An isoleucine sits in a loop between two cysteines, with charged side chains close by on either hand. It belongs to our target, a CGNR zinc finger domain-containing protein from Paenibacillaceae, and our binder is a nanobody. Every structure and outcome here is an in silico prediction of binding, with nothing measured.

The target sequence: MSPSLSRENFFLTIINQFDEHGVKPGSLEHTLQQLILDIAETVRSKSSLHSDLISRINRVFQEYQAVQLKVGLASQVDLAPMSSSYRHSTDEEQQIVLYTEFIDEPHQWKRLYMEALISLLEAIEKNRLELQRCIQCEAWYIPYQRAHVTKFCSSKCRNRYNYVMRTQKEPNISREEMPI

The starting nanobody: QVQLQESGGGTVQPGGSLKLSCSAAPEYKYLIKAMGWFRQAPGQEREFVAGIRWLNGITYYADSVKGRFTISRDNAMNAVYLQMNSVKAEDTAVYYCAAKKSPDGVTREEDYAYWGQGTQVTVSS

Co-folded model of the target and the binder:
Amino acid sequence: MSPSLSRENFFLTIINQFDEHGVKPGSLEHTLQQLILDIAETVRSKSSLHSDLISRINRVFQEYQAVQLKVGLASQVDLAPMSSSYRHSTDEEQQIVLYTEFIDEPHQWKRLYMEALISLLEAIEKNRLELQRCIQCEAWYIPYQRAHVTKFCSSKCRNRYNYVMRTQKEPNISREEMPI
Amino acid sequence: QVQLQESGGGTVQPGGSLKLSCSAAPEYKYLIKAMGWFRQAPGQEREFVAGIRWLNGITYYADSVKGRFTISRDNAMNAVYLQMNSVKAEDTAVYYCAAKKSPDGVTREEDYAYWGQGTQVTVSS
């Protein structure tokens, strides 16, 4: 069961930051970036996860080795950062929970990418996850409603797209002068 | 470091057509967000010609080439093309393929991180 607090869909925060962090070819971080992007594209295209992709995931889990599977009681496990549900909305306080715990140093890129990979896999496991790419900024986002497929992650991106299409040039505008 | 392979330059008569090609290796599939063509005539500053965003295929053209040149891409070949039609003497230049890591700033030379070696296009009778 996935928590729903600030860590819900954590992978979105991380996947949209890959361009800000250069990684060495051949590193685990590079492998994780490529893997997360390949999984996200599979979800966007509404394809099934192929056995080759599953094998790549399991190889990364084997290589990383700083993730432990643990069992706890729902009432004793601190899920507050990963759970937004009201206490009366579930009957799970006396039930066992399986969860993962990272035992290596926080704030390392490889750990953040592993957390993102697990977050993405949990989202796929729990729900019929939909993913799209904004046609203006190319960010990954979850469409607001399944019945309303949007092309943009925000109204800011829609407005900028319309401006570019109307003028057929990139705007040379400071942030203060950018169209809304 | 991304390596861009350019081809297709040469000599063409005024009013003729020429097609330039540029490709990037498949391992840059997620790195490159936009590609473009720039040109530099002798004694002049390098200028934007055409550009295309990789994901959505949106195209951009300099005013001097609108209606005559067409930029396109081929996802299977990791390539972009510049179809040059109705060429004029002022189109004579070295043409450079370039690629960038962000989808914004397609027309801005300073936003491009990777550059090809250039290919000569000469328009002469």

We number sequentially along each chain, without an antibody scheme. That isoleucine is I135, and the nanobody's CDR2 lies against its loop. CDR1 meets a helix carrying target L37 and D38, while CDR3 touches target E138. Each variant is compared with the best design so far, our reference.

## Variant 1: P103Y

The binder bearing P103Y is predicted to stick less well than the reference. The CDR3 proline rests against target E138, but with tyrosine there is no reliable pose to inspect. Perhaps the ring is too bulky. We keep proline.

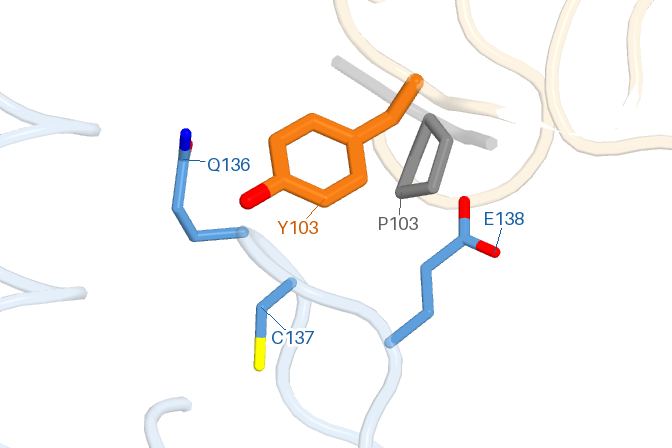
P103Y beside target Q136, C137 and E138, with the old side chain gray, the new one orange and the target's residues blue. Each close-up shows one of several predicted models, with close polar atoms joined by dashes; a bond that most other predictions lack is treated as absent in the text.

## Variant 2: P103W+V106F

P103W+V106F brings a loss of predicted affinity. In CDR3, P103 leans on target E138 and V106 only grazes target E170. With two large aromatics, the binder cannot be placed confidently. Crowding is plausible, though we cannot blame either mutation alone. We keep neither.

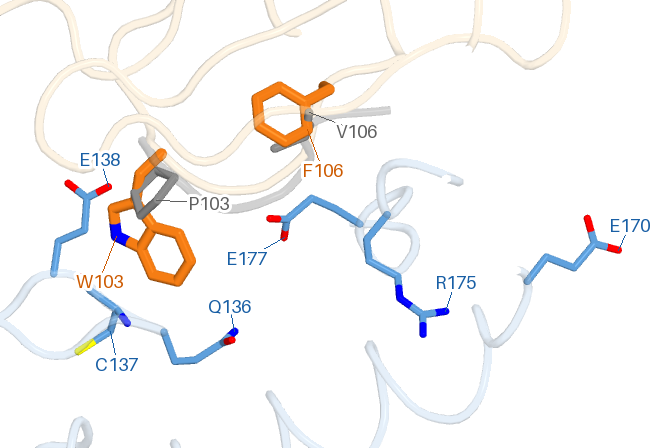
P103W+V106F near target Q136, C137, E138 and E170.

## Variant 3: L55F+D104K

The thing to know about L55F+D104K is that it strengthens the modelled interaction. In CDR2, phenylalanine retains leucine's contacts with target R133 and E138 and adds I135. In CDR3, the aspartate brushes target Q136 and E170, whereas lysine finds no steady partner.

The pose shifts: binder I58 reaches target V164, while binder R53 loses its hydrogen bond to the I135 backbone and its packing against Q136. Broader packing could help, as could removing a negative charge near a glutamate. The pair becomes our reference.

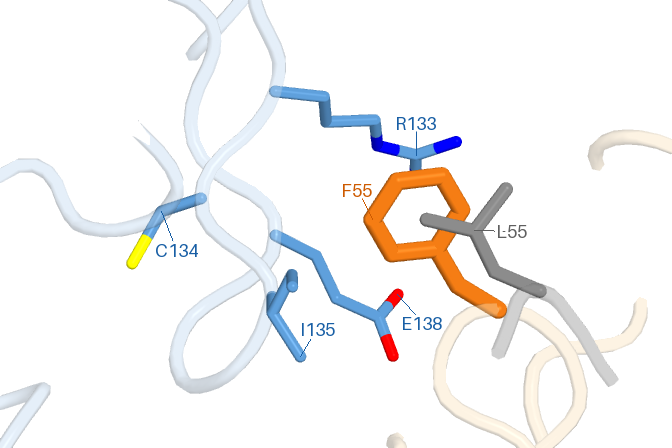
L55F among target R133, C134, I135 and E138.

## Variant 4: F55L

With F55L, the binder is expected to hold less well. Phenylalanine spans target R133, I135 and E138, while leucine leaves the pose uncertain. Since K104 stays in place, this isolates a contribution from the ring, and we retain F55.

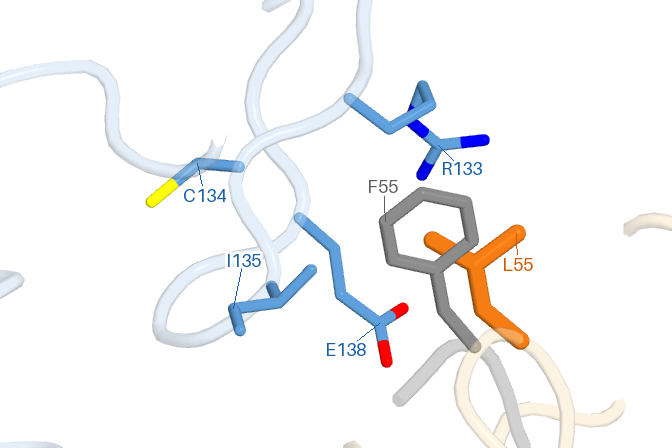
F55L beside target R133, I135 and E138.

## Variant 5: N56R

For N56R, predicted affinity falls sharply. The CDR2 asparagine lies against target I135 and hydrogen-bonds to its backbone. Arginine yields no dependable pose, possibly because a long, charged side chain cannot fit so close to the loop. The reference stands.

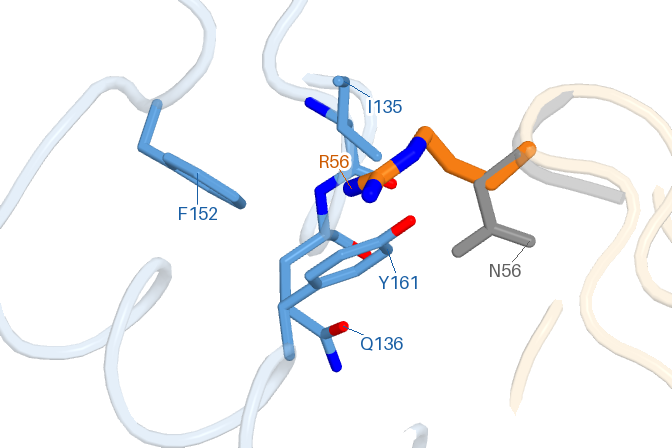
N56R laid onto the earlier design's pose, near target I135, Q136, F152 and Y161.

## Variant 6: E27G+Y30A

E27G+Y30A greatly weakens the computed interaction. In CDR1, E27 only skims target H30 and Q34, but binder Y30 packs against target L37 and D38 and hydrogen-bonds to D38. After the change, no convincing pose emerges. Losing the tyrosine is the likelier cause, although glycine could also loosen the loop. We discard both.

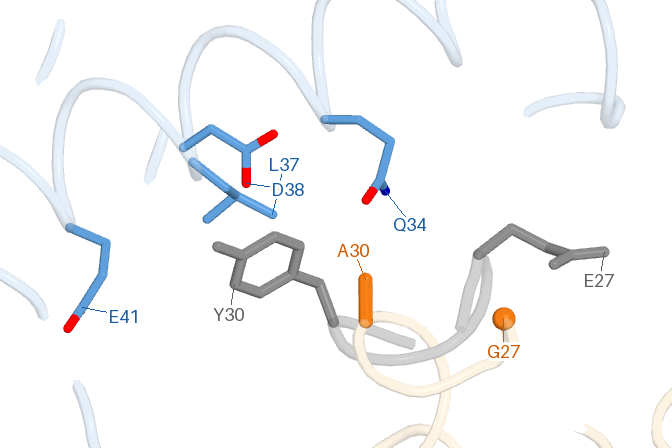
E27G+Y30A, with target Q34, L37, D38 and E41 drawn.

## Variant 7: F55Y

The binder bearing F55Y is predicted to stick about as well as the reference. Tyrosine covers the same target R133, I135 and E138, and binder Y30 picks up target Q34. The ring appears to be what counts, with the hydroxyl merely tolerated. We stay with phenylalanine.

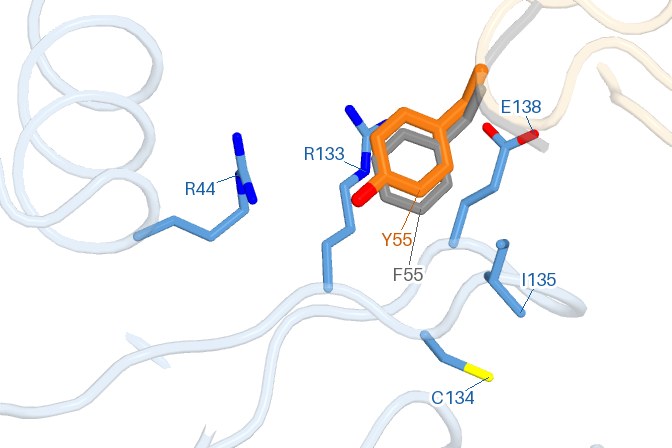
F55Y against target R133, I135 and E138.

## Variant 8: N56S

N56S gives a gain in predicted affinity. Serine still touches target I135 but gives up asparagine's hydrogen bond to the backbone. Binder F55 trades I135 for target R44, and binder I58 loses target V164.

These contacts do not readily explain the gain. Taken with the arginine result, it suggests that a small side chain suits this tight spot. We carry S56 forward.

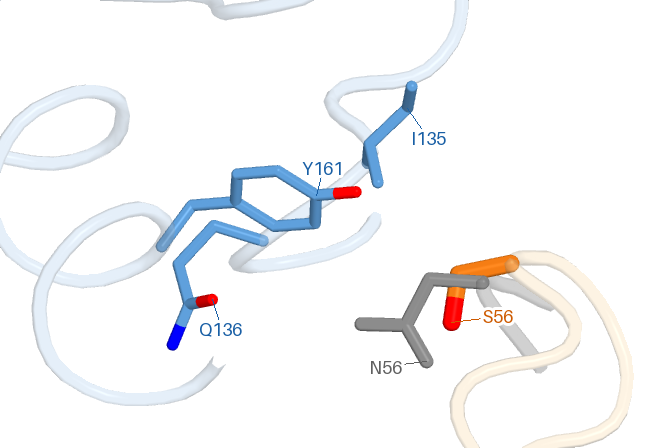
N56S near target I135, Q136 and Y161.

## Variant 9: P103H+G105N

P103H+G105N strengthens the predicted interaction. Histidine keeps proline's contact with target E138, adds C137 and hydrogen-bonds to the C137 backbone. Position 105, also in CDR3, has no steady partner before or after.

Histidine is smaller than tyrosine or tryptophan, and may place its polar ring where theirs cannot go. Still, replacing glycine could also shape the loop, so the pair shares the credit and enters the reference.

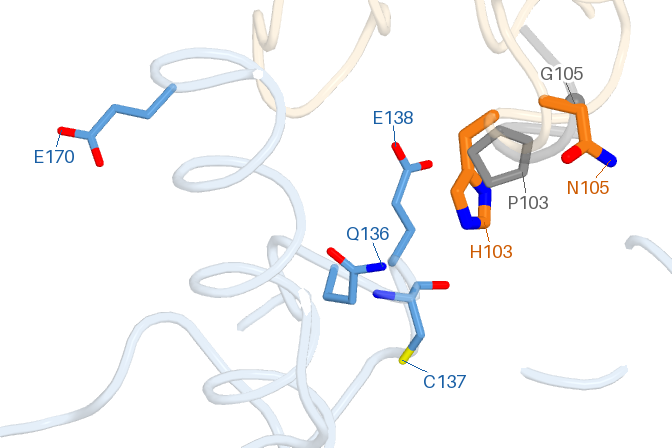
P103H+G105N near target Q136, C137, E138 and E170.

## Variant 10: Y28R

Bearing Y28R, the binder is modelled to grip less well. The CDR1 tyrosine lies against target H30 and Q34. Arginine keeps only H30, and the pose moves. A flat ring probably covers this surface better than a flexible, charged chain, so Y28 stays.

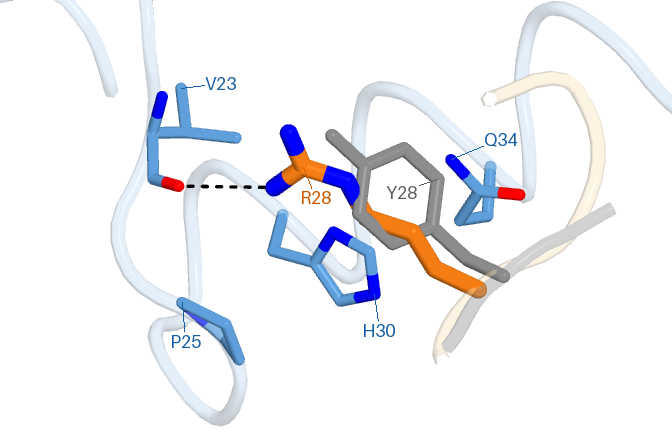
Y28R near target V23, P25, H30 and Q34.

## Variant 11: F55L

On the current reference, F55L lowers predicted affinity. Both side chains touch target R133 and E138, so the contacts alone offer no explanation. The ring may simply present more surface to the same partners. We keep F55.

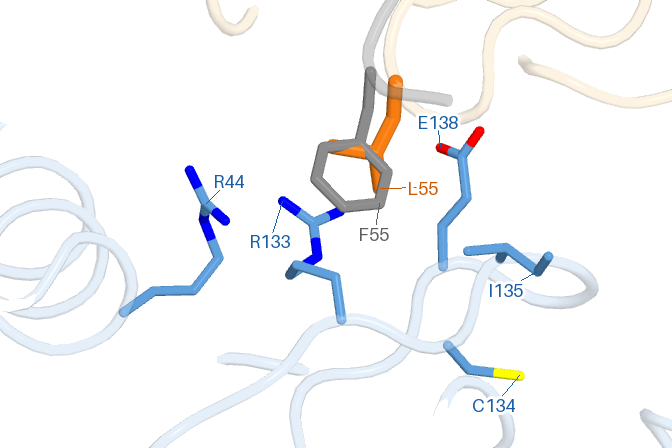
F55L near target R44, R133, I135 and E138.

## Variant 12: Y60E

What Y60E does is weaken the modelled interaction. The CDR2 tyrosine rests on target Q168, which glutamate hardly reaches. Binder R53 also loses its hydrogen bond to the I135 backbone and its salt bridge with target E138. A smaller, acidic side chain seems a poor substitute for the ring's packing surface, and we drop it.

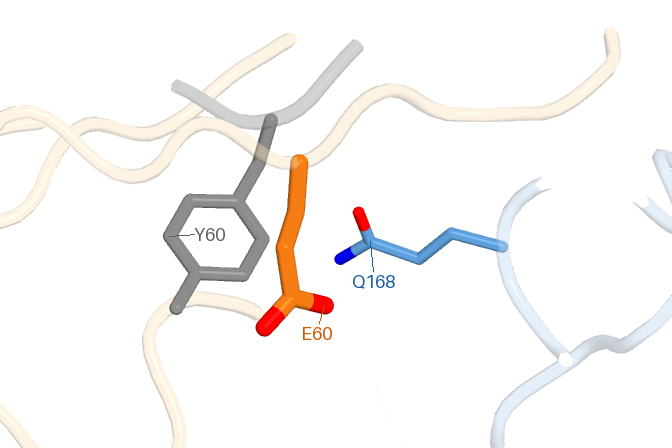
Y60E beside target Q168.

## Variant 13: R53F+S56A

The binder bearing R53F+S56A is predicted to stick far less well. In CDR2, R53 hydrogen-bonds to the backbone of target I135 and Q136 and pairs with E138, while S56 touches I135. The variant has no trustworthy pose. Phenylalanine can supply none of arginine's polar bonds, making it the main suspect, but serine's hydroxyl goes too. The reference is unchanged.

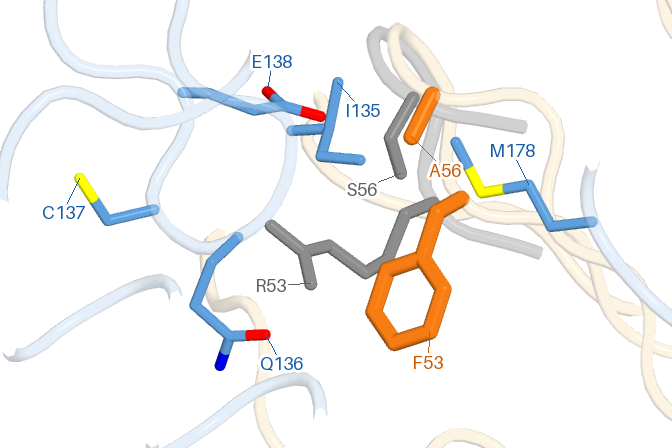
R53F+S56A near target I135, Q136, C137 and E138.

## Variant 14: I58L

With I58L, predicted affinity rises. Isoleucine at this CDR2 position touches only target Y161, whereas leucine reaches Y161, V164 and M165. Branching farther from the backbone apparently suits this hydrophobic helix face.

Binder Y61 gains a backbone hydrogen bond to target Q168. Binder R53 exchanges its bonds to the loop backbone and its E138 salt bridge for a hydrogen bond to the Q136 side chain. The gain comes despite binder K33 approaching the like charge of target R133. L58 joins the reference.

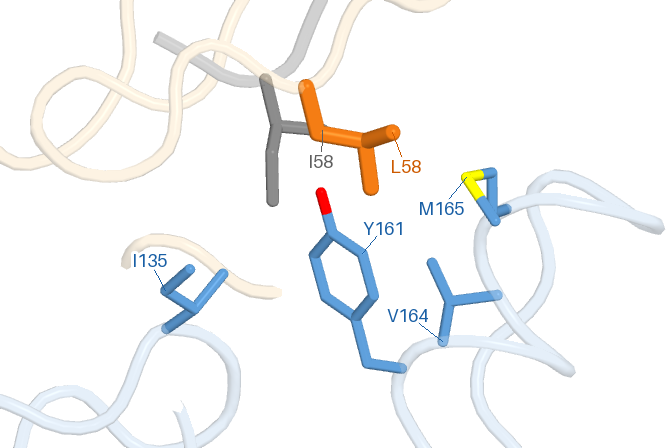
I58L among target I135, Y161, V164 and M165.

## Variant 15: Y60F+N105L

Y60F+N105L leaves the computed interaction about where it is. Phenylalanine keeps tyrosine's contacts with target V164 and Q168 and adds E170. Leucine preserves the backbone hydrogen bond that N105 now makes to E170, and packs against that residue too.

Binder T59 and V106 gain backbone hydrogen bonds to target Q168 and E170 respectively, while binder K104 loses E170. Extra contacts need not mean tighter predicted binding, and we adopt neither mutation.

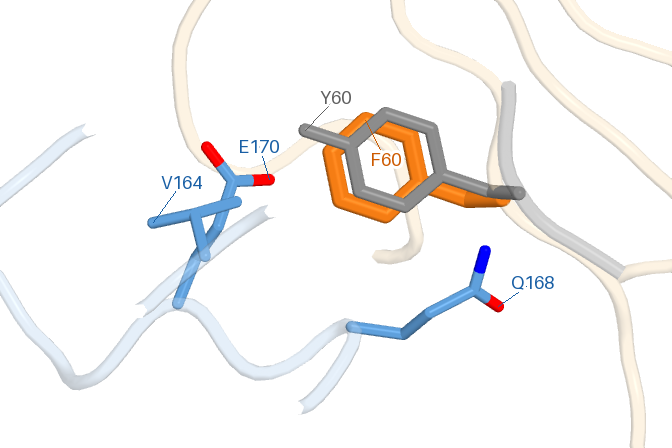
Y60F beside target V164, Q168 and E170.

## Variant 16: F55L+H103P

With F55L+H103P, the binder is expected to hold far less well. Leucine touches the same target R133, I135 and E138 as phenylalanine. Proline keeps E138 but loses histidine's contact with C137 and its hydrogen bond, by now to the Q136 backbone. Binder L58 also leaves target Y161.

The drop exceeds those for F55L alone, hinting that histidine contributes, though the backgrounds differ. We reject the pair.

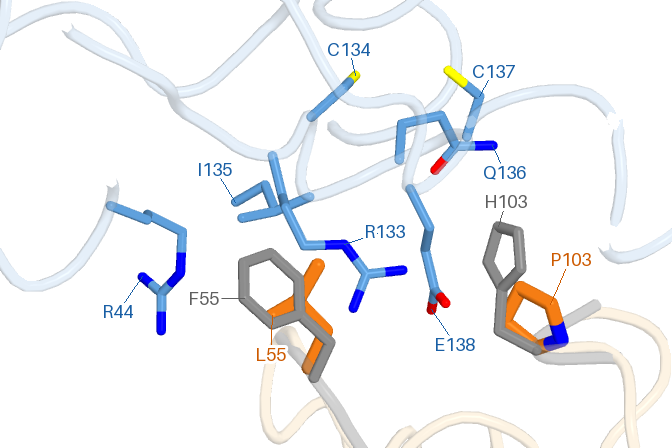
F55L+H103P near target R133, I135, Q136, C137 and E138.

## What this target wants

The best design is variant 14, carrying L55F+N56S+I58L+P103H+D104K+G105N. Its predicted binding is far better than the starting nanobody's, and the modelled interface is moderately confident.

Its sequence: QVQLQESGGGTVQPGGSLKLSCSAAPEYKYLIKAMGWFRQAPGQEREFVAGIRWFSGLTYYADSVKGRFTISRDNAMNAVYLQMNSVKAEDTAVYYCAAKKSHKNVTREEDYAYWGQGTQVTVSS

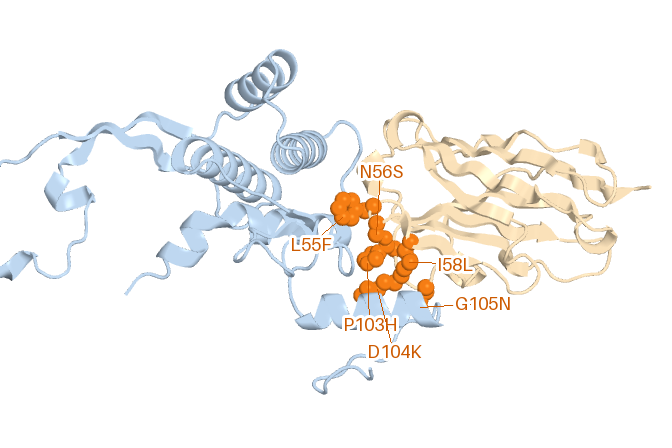
The final complex, with the target pale blue, the binder pale orange and side chains that differ from the start as orange spheres.

Around target R133 to E138, the predictions favor an aromatic ring at binder position 55 and a small serine at 56. With less certainty, since their mutations come paired, they favor histidine at 103, bonding to the loop backbone, and arginine at 53, which ends up engaging target Q136 and E170.

Along the target helix from Y161 to Q168, they favor leucine at 58 and an aromatic at 60. In CDR1 they favor keeping Y28 and probably Y30, which covers target L37 and D38. Binder K29 and K33 form salt bridges with target D38 and D19, though no variant tests them.

The predictions argue against leucine at 55, arginine at 28 or 56, glutamate at 60, and tyrosine or probably tryptophan at 103. Overall, they favor a binder that covers the target's side chains with rings and leucine, and meets its loop backbone with compact polar groups.